# Designing a minibinder for a probable UbiX-like flavin prenyltransferase

The target is a probable UbiX-like flavin prenyltransferase: MKLIVGMTGATGAPLGVALLQALREMPNVETHLVMSKWAKTTIELETPYSARDVAALADFSHNPADQAATISSGSFRTDGMIVIPCSMKTLAGIRAGYADGLVGRAADVVLKEGRKLVLVPREMPLSTIHLENMLALSRMGVAMVPPMPAFYNHPETVDDIVHHVVARVLDQFGLEHPYARRWQGLPQARNFSQENE

The starting binder is: SMTEREKTLFRELAQWIMFEFREEFGGDDPESEKFVREVEEQFDEALDKGKDPRAFMMFIIRIQRQFERFAEERNS

This is the structural model for those sequences.
């Protein structure tokens, strides 16, 4: 399975890192990372990792300066793309067909080829324009995975939220996170807290 | 009327907004918990009675304004 992972400058860099970490543990998944202009800054502000550390998690990392021919070509076959986190700027560009950056260009190809596109948008408060763009993309078959649904009613840590969002993203591709707990009753799944006892 | 895909999107957005309210205001204070529950009831009713995607978007905007006013009053 071949997946493009786009990271943008919206808050939520830990979500993109956690997704890349989960995908790295899956030997049949080849990852192609692309970062927007501001993603590097958000990674360094919100995580203990450098942008270089995050790029090393992927099988291939596409620099905007030297990468446009591969992942922005319809002949480069993929099983889909995930944009995590997805800025409202990037989401609006995808909605409008305005492929100004490599993330936007790759997403445009994925849509034109009828491949699965998953967006993890992060913005509060939401404007009417944001909602209209999300609705339009949803009508096109784009999966919207907002970062914050928890079936527990009270997530106990930020890490619980991150893990749950990543699991929902992986579900779009029929993938199971090694540590993912689907709610099917009280819990066979270990969490990382139990491992430290 | 709304399609199943539109209902799915709006359910996800409602859950997201309610999570943000609970993180900011839920749990520790009766006045804040009452506010959060009243907003939850408004969302539940709107989802059940939602006939028009645009009407529901405007409802989301109004709820966010209620949140902003509540936050401003507590910060003043």
């Amino acid at each position: 399975m071949k997946l493009i992972v786009g990271m943008t400058g919206a808050t939520g860099a830990p979500l993109g890192v956690a997704l890349l970490q989960a995908l790295r543990e899956m030997p049949n998944v080849e990852t192609h990372l692309v970062m927007s202009k501001w993603a590097k800054t958000t990674i360094e502000l919100e995580t203990p990792y450098s942008a270089r550390d995050v790029a090393a998690l992927a099988d291939f990392s596409h620099n905007p300066a030297d990468q446009a021919a591969t992942i922005s070509s319809g002949s480069f076959r993929t099983d889909g793309m995930i944009v995590i986190p997805c800025s409202m700027k990037t989401l609006a560009g995808i909605r409008a067909g305005y492929a100004d950056g490599l993330v936007g260009r790759a997403a445009d190809v994925v849509l034109k080829e009828g491949r699965k596109l998953v967006l993890v948008p992060r913005e509060m408060p939401l404007s009417t324009i944001h909602l209209e763009n999300m609705l339009a993309l949803s009508r096109m078959g784009v999966a919207m995975v907002p970062p914050m649904p928890a079936f527990y009613n009270h997530p106990e840590t930020v890490d619980d939220i991150v893990h749950h969002v990543v699991a929902r993203v992986l579900d779009q591709f029929g993938l199971e996170h090694p540590y993912a707990r689907r709610w099917q009753g009280l819990p066979q799944a270990r969490n990382f807290s139990q491992e430290n006892e | 009327s709304m399609t199943e895909r539109e209902k799915t999107l709006f359910r996800e957005l409602a859950q997201w907004i309610m999570f943000e309210f609970r993180e900011e205001f839920g749990g520790d204070d009766p006045e804040s918990e009452k506010f959060v529950r009243e907003v939850e009831e408004q969302f539940d009713e709107a989802l059940d009675k939602g006939k028009d995607p645009r009407a529901f978007m405007m409802f989301i905007i109004r709820i966010q304004r209620q949140f902003e006013r509540f936050a401003e009053e507590r910060n003043s």

Every structure and outcome here is a computed view of the interface, with no lab measurement behind it.

## Phe19 and the helix 3 face

Does F19L/F35L/M57I make the binder stick better? Phe19, on binder helix 1, rests against the target's Met148, Pro155 and Ile161. Phe35 on helix 2 has no lasting contact, and Met57 on helix 3 touches the target's Leu131, Glu132 and Leu135. No, predicted binding gets worse. The design has no reliable placement, so the cause is unclear.

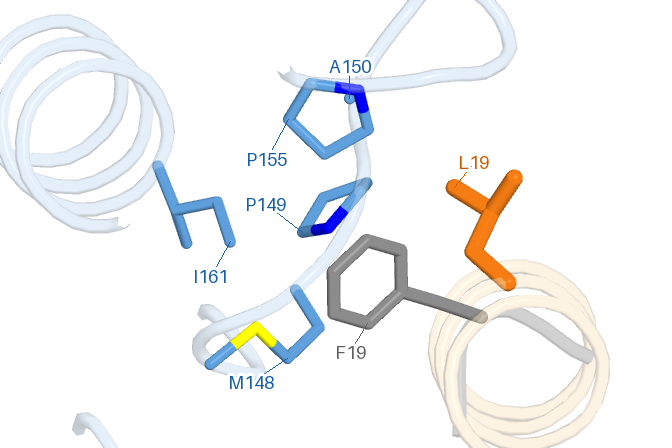
F19L overlaid on the parent's pose near target Met148, Pro155 and Ile161, with the old side chain gray, the new one orange and target residues blue. Each close-up shows one of several predicted models, with close polar atoms joined by dashes; the text follows the consensus of the predictions, so the two can differ.

Could F19L/F59R give a tighter hold? This replaces the same Phe19, plus Phe59, a helix 3 residue with no regular target contact. No, the predicted hold is looser, and the pose is again uncertain. Both designs share F19L, suggesting that leucine covers this hydrophobic patch less well than a ring, though neither tests it alone.

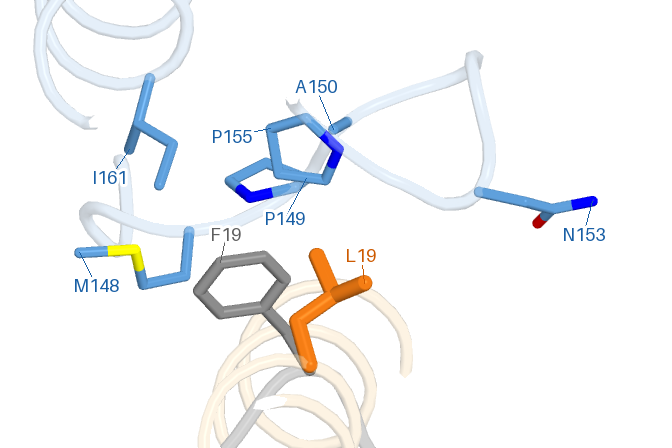
F19L overlaid on the parent's pose beside target Met148, Pro155 and Ile161.

How would E6D/M57I change the interaction? Glu6 on helix 1 touches the target's Leu135 and forms a salt bridge with its Arg139, while Met57 lies over target Leu131, Glu132 and Leu135. It is predicted to strengthen it greatly, and this becomes the parent sequence. Asp6 keeps both partners, and Ile57 trades Leu135 for Thr128. The binder's Arg5 gains hydrogen bonds to target Ser138 and the backbone of Gly141 and Val142. The shorter side chains may let the helices settle better, but their contributions cannot be separated.

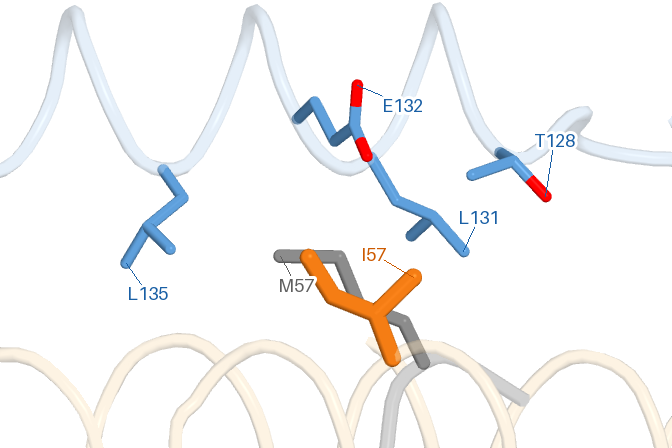
M57I among target Thr128, Leu131, Glu132 and Leu135.

## Along helix 1

If we make L9N/R22S/E68Y, do we lose affinity? Leu9 sits against the target's Leu135 and Met144, Arg22 touches and hydrogen-bonds to its Tyr152, and Glu68 grazes its Pro125. Yes, predicted affinity falls sharply, and no dependable pose emerges. A polar asparagine probably suits Leu9's greasy surroundings poorly, although losing Arg22's hydrogen bond could also matter.

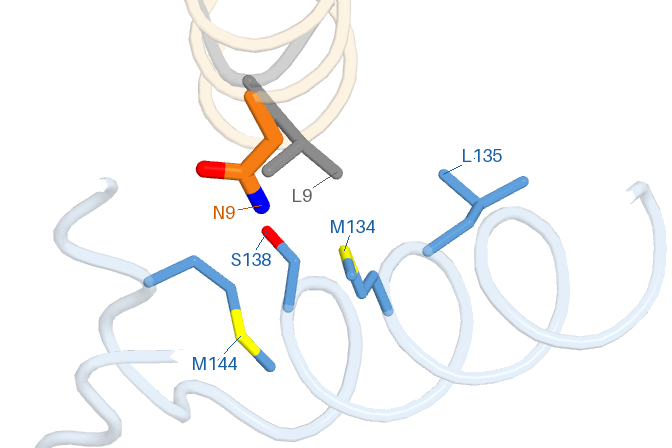
L9N overlaid on the parent's pose near target Met134, Leu135, Ser138 and Met144.

Does Q15G/P53A improve binding? Gln15 leans on the target's Met148, and Pro53 on helix 3 only brushes its Leu135 and Arg139. Yes, predicted binding improves, and both mutations join the parent sequence. Gly15 lightly touches target Pro149 and Phe151, Ala53 keeps proline's faint contacts, and the binder's Met18 now reaches Phe151. That hydrophobic contact may help, but these small shifts do not clearly explain the gain.

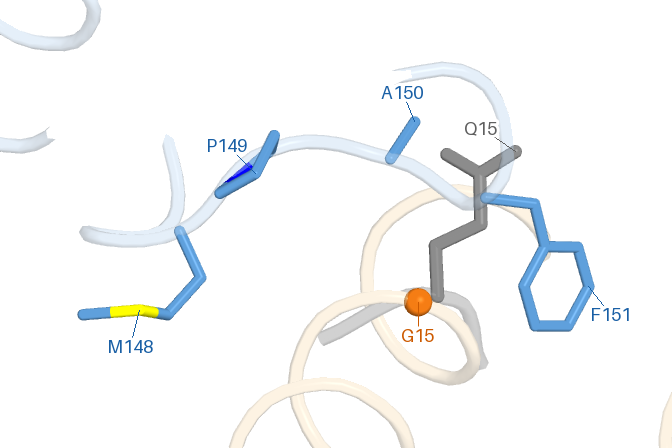
Q15G beside target Met148, Pro149 and Phe151.

## Trp16 and the proline-rich loops

Could E12N/W16H tighten the hold? Glu12 touches the target's Pro146 and pairs with its Arg168. Trp16 nestles among target Pro121, Arg122, Met124, Leu126, Pro146, Pro147 and Met148. No, the modelled hold loosens. Asn12 keeps Pro146 but loses the salt bridge. His16 hydrogen-bonds to the Pro147 backbone yet touches only Met124, Pro146 and Pro147, so its smaller ring probably underfills the site.

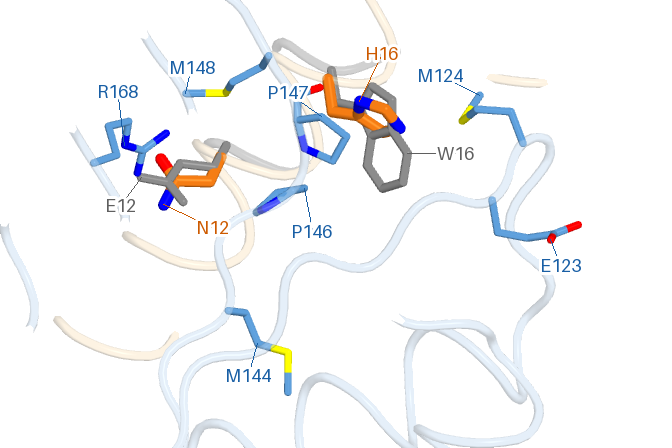
W16H and E12N with target Met124, Pro146, Pro147, Met148 and Arg168.

What would M2L/W16H do to the interaction? Met2, ahead of helix 1, has no consistent target contact, and Trp16 occupies the site just described. It is expected to weaken it. Leu2 just skims the target's Arg139, while His16 retains only Arg122, Pro147 and Met148. A second decline with histidine supports the idea that these loops prefer tryptophan's broad surface.

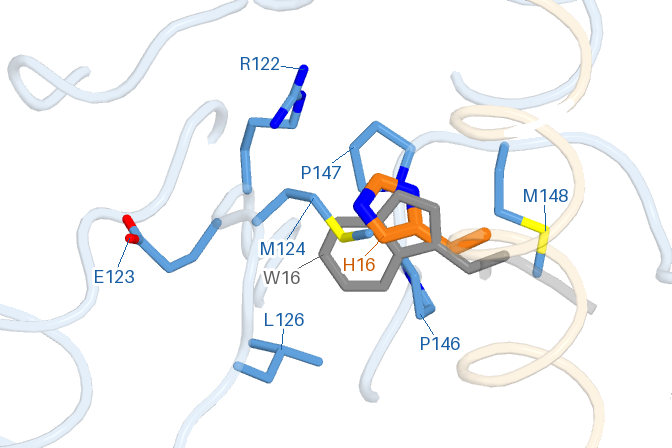
W16H near target Arg122, Met124, Pro147 and Met148.

Would W16R/Q64L cost affinity? Besides Trp16, this replaces Gln64 on helix 3, which lies against the target's Pro125 and Leu126 and hydrogen-bonds to the Leu126 backbone. Yes, computed affinity drops steeply, with no trustworthy pose. Arginine brings charge into a largely nonpolar site beside target Arg122, and leucine cannot make glutamine's hydrogen bond. Either could be responsible.

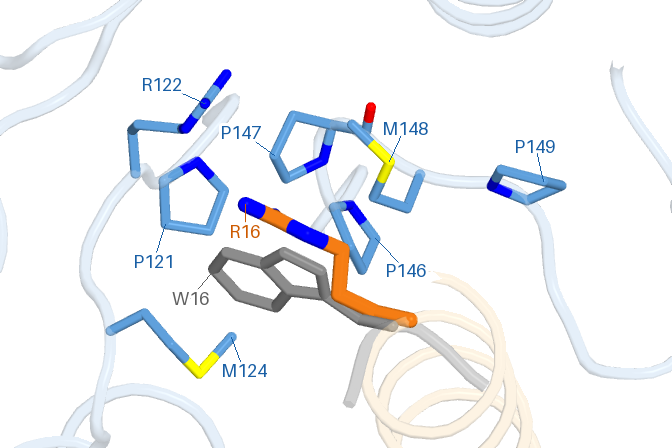
W16R overlaid on the parent's pose among target Pro121, Arg122, Met124, Pro146 and Pro147.

Does E12N/I17V/F35L help the binder stick? Glu12 contacts the target's Pro146 and Arg168, Ile17 touches its Met124, and Phe35 stays off the interface. Yes, binding is predicted to improve, making this the parent sequence. Asn12 keeps Pro146, Val17 keeps Met124, and Leu35 still has no stable contact. Binder Leu9 gains target Ser138 and Leu13 gains Met134, while Phe19 loses Ile161, perhaps reflecting a small shift of helix 1. The Arg168 salt bridge appears dispensable, which points further to W16H in the earlier E12N design.

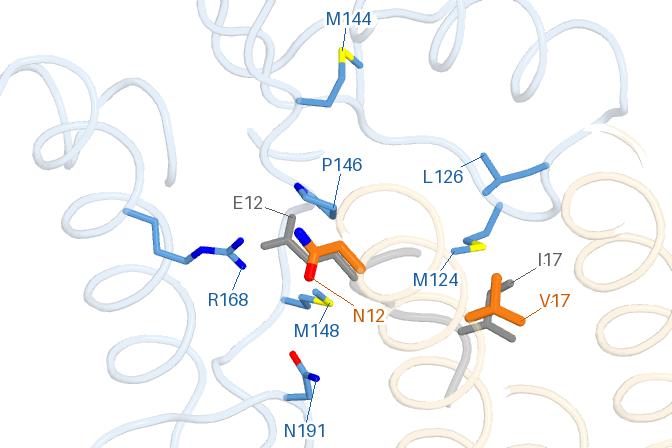
E12N and I17V near target Met124, Pro146 and Arg168.

## The ends and flanks of helix 1

Could R5T/L13W produce a firmer grip? Arg5 hydrogen-bonds to the target's Ser138 and the backbone of Ser138, Gly141 and Val142, and Leu13 rests on its Met134. No, the predicted grip is much looser, and the binder's placement becomes unreliable. Threonine is probably too short to reproduce arginine's network, while tryptophan may crowd the spot that leucine fills.

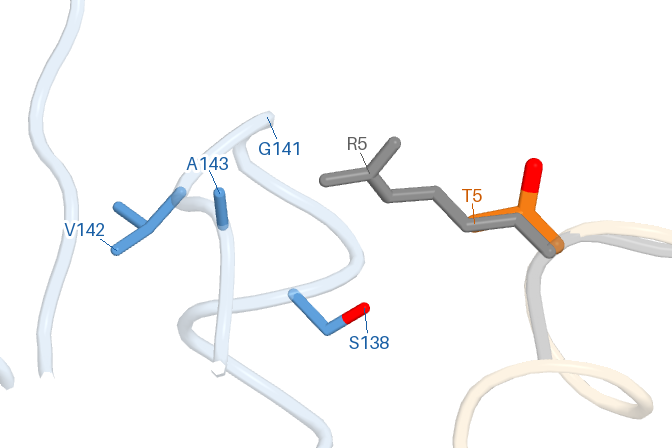
R5T overlaid on the parent's pose beside target Ser138, Gly141 and Val142.

How would R11N/G15E affect the interaction? Arg11 makes no persistent contact, and Gly15 grazes the target's Met148 and Phe151. It likely wouldn't change the predicted interaction, so the parent sequence stays. Asn11 remains unengaged, and Glu15 lies against Met148 much as glutamine did. Position 15 therefore seems to have room for a side chain, and the earlier gain need not have come from glycine.

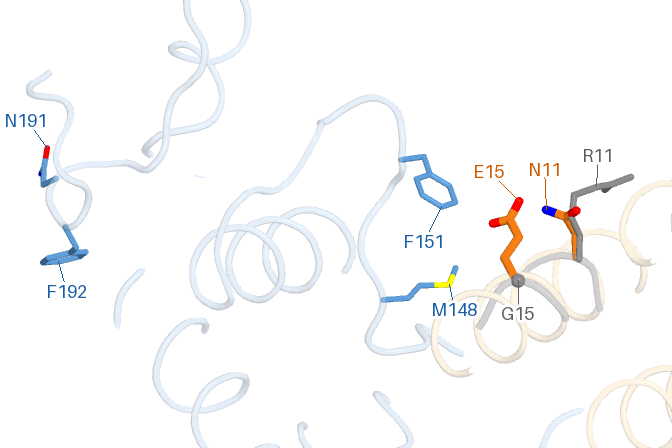
G15E and R11N near target Met148 and Phe151.

Do we give up affinity with E20L/E23M? Glu20 touches the target's Met124, and Glu23 has no regular partner. No, predicted affinity is about the same, and the mutations are not carried forward. Leu20 still touches Met124, and Met23 finds no lasting contact. Extra hydrophobicity apparently offers little when it engages no new surface.

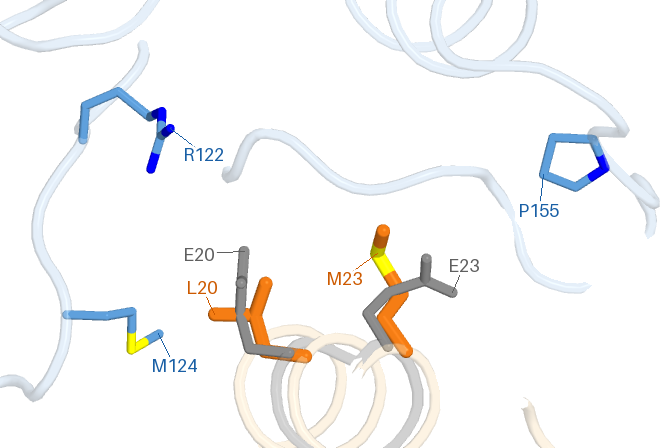
E20L and E23M near target Arg122, Met124 and Pro155.

## Helix 3 and the surface around target Leu131

Does R11F/R54Y/I57Y make for better binding? Arg11 is unengaged, Arg54 brushes the target's Glu132, and Ile57 fits against its Thr128, Leu131 and Glu132. No, predicted binding is far worse. Phe11 reaches target Tyr152, Tyr54 has no stable contact, and Tyr57 swaps Thr128 for Leu135. Binder Ile61 also moves from target Leu131 to Thr128. Tyrosine at 57 may be too bulky and displace helix 3, though it is not tested alone.

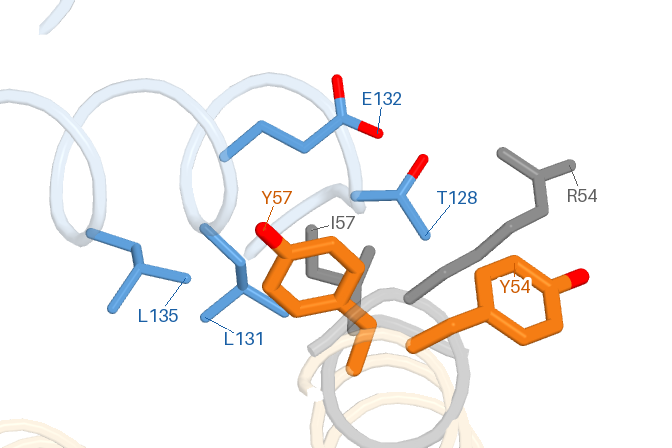
I57Y and R54Y beside target Thr128, Leu131, Glu132 and Leu135.

Could E20W/I60Y strengthen the hold? Glu20 lies on the target's Met124, and Ile60 on its Leu131. No, the computed hold is weaker. Trp20 adds target Pro125 and Tyr60 adds Leu126, while binder Leu9 loses Ser138. The rings touch more surface but may disturb how the helices sit.

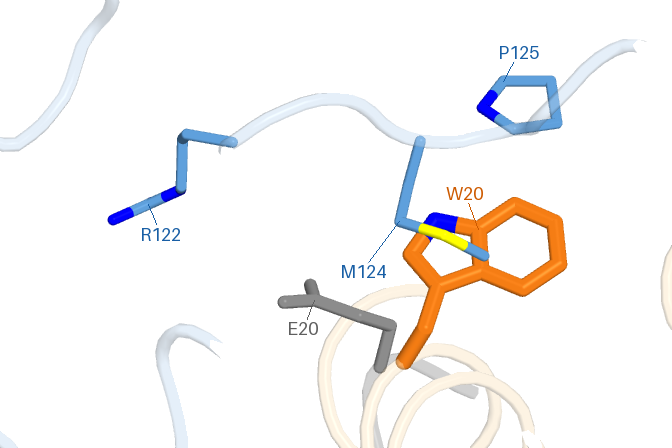
E20W near target Arg122, Met124 and Pro125.

How would A53E/I57V alter the interaction? Ala53 skims the target's Leu135 and Arg139, and Ile57 contacts its Thr128, Leu131 and Glu132. The prediction barely changes, so the parent sequence stands. Glu53 settles against Leu135 and forms a salt bridge with Arg139, while Val57 keeps only Leu131. The added charge pair may offset the lost packing, or both effects may be small.

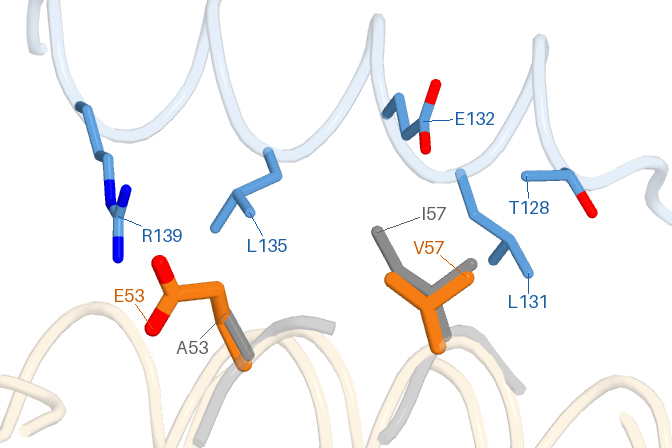
I57V and A53E with target Thr128, Leu131, Glu132, Leu135 and Arg139.

## What this target wants

The best design carries E6D/E12N/Q15G/I17V/F35L/P53A/M57I. It has a confidently modelled interface and is predicted to bind far better than the starting binder.

Its sequence is: SMTERDKTLFRNLAGWVMFEFREEFGGDDPESEKLVREVEEQFDEALDKGKDARAFIMFIIRIQRQFERFAEERNS

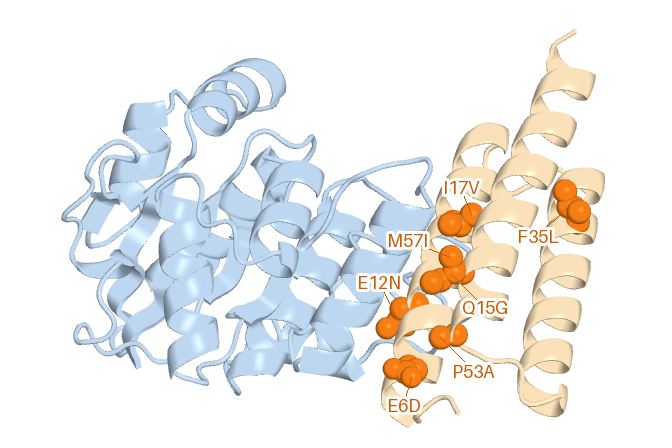
The final complex, with the target pale blue, the binder pale orange and side chains that differ from the start as orange spheres.

On binder helix 1, the predictions favor tryptophan at 16 among the target's proline-rich loops and phenylalanine at 19 against its Met148. They also favor leucines at 9 and 13 for the hydrophobic surface formed by target Met134, Leu135 and Met144. At the helix's start, Arg5 supplies hydrogen bonds around target Ser138 to Val142, and an acidic residue at 6 pairs with target Arg139.

On helix 3, they favor compact aliphatic side chains at 57, 60 and 61 around the target's Leu131, with Gln64 hydrogen-bonding to the backbone of its Leu126. Binder positions 12, 15, 23 and 53 look more forgiving.

The predictions argue against shrinking Trp16, Phe19 or Arg5, making position 9 polar, or putting large rings at 13, 57 or 60. Since every design combines mutations, these preferences are inferences, best supported at Trp16.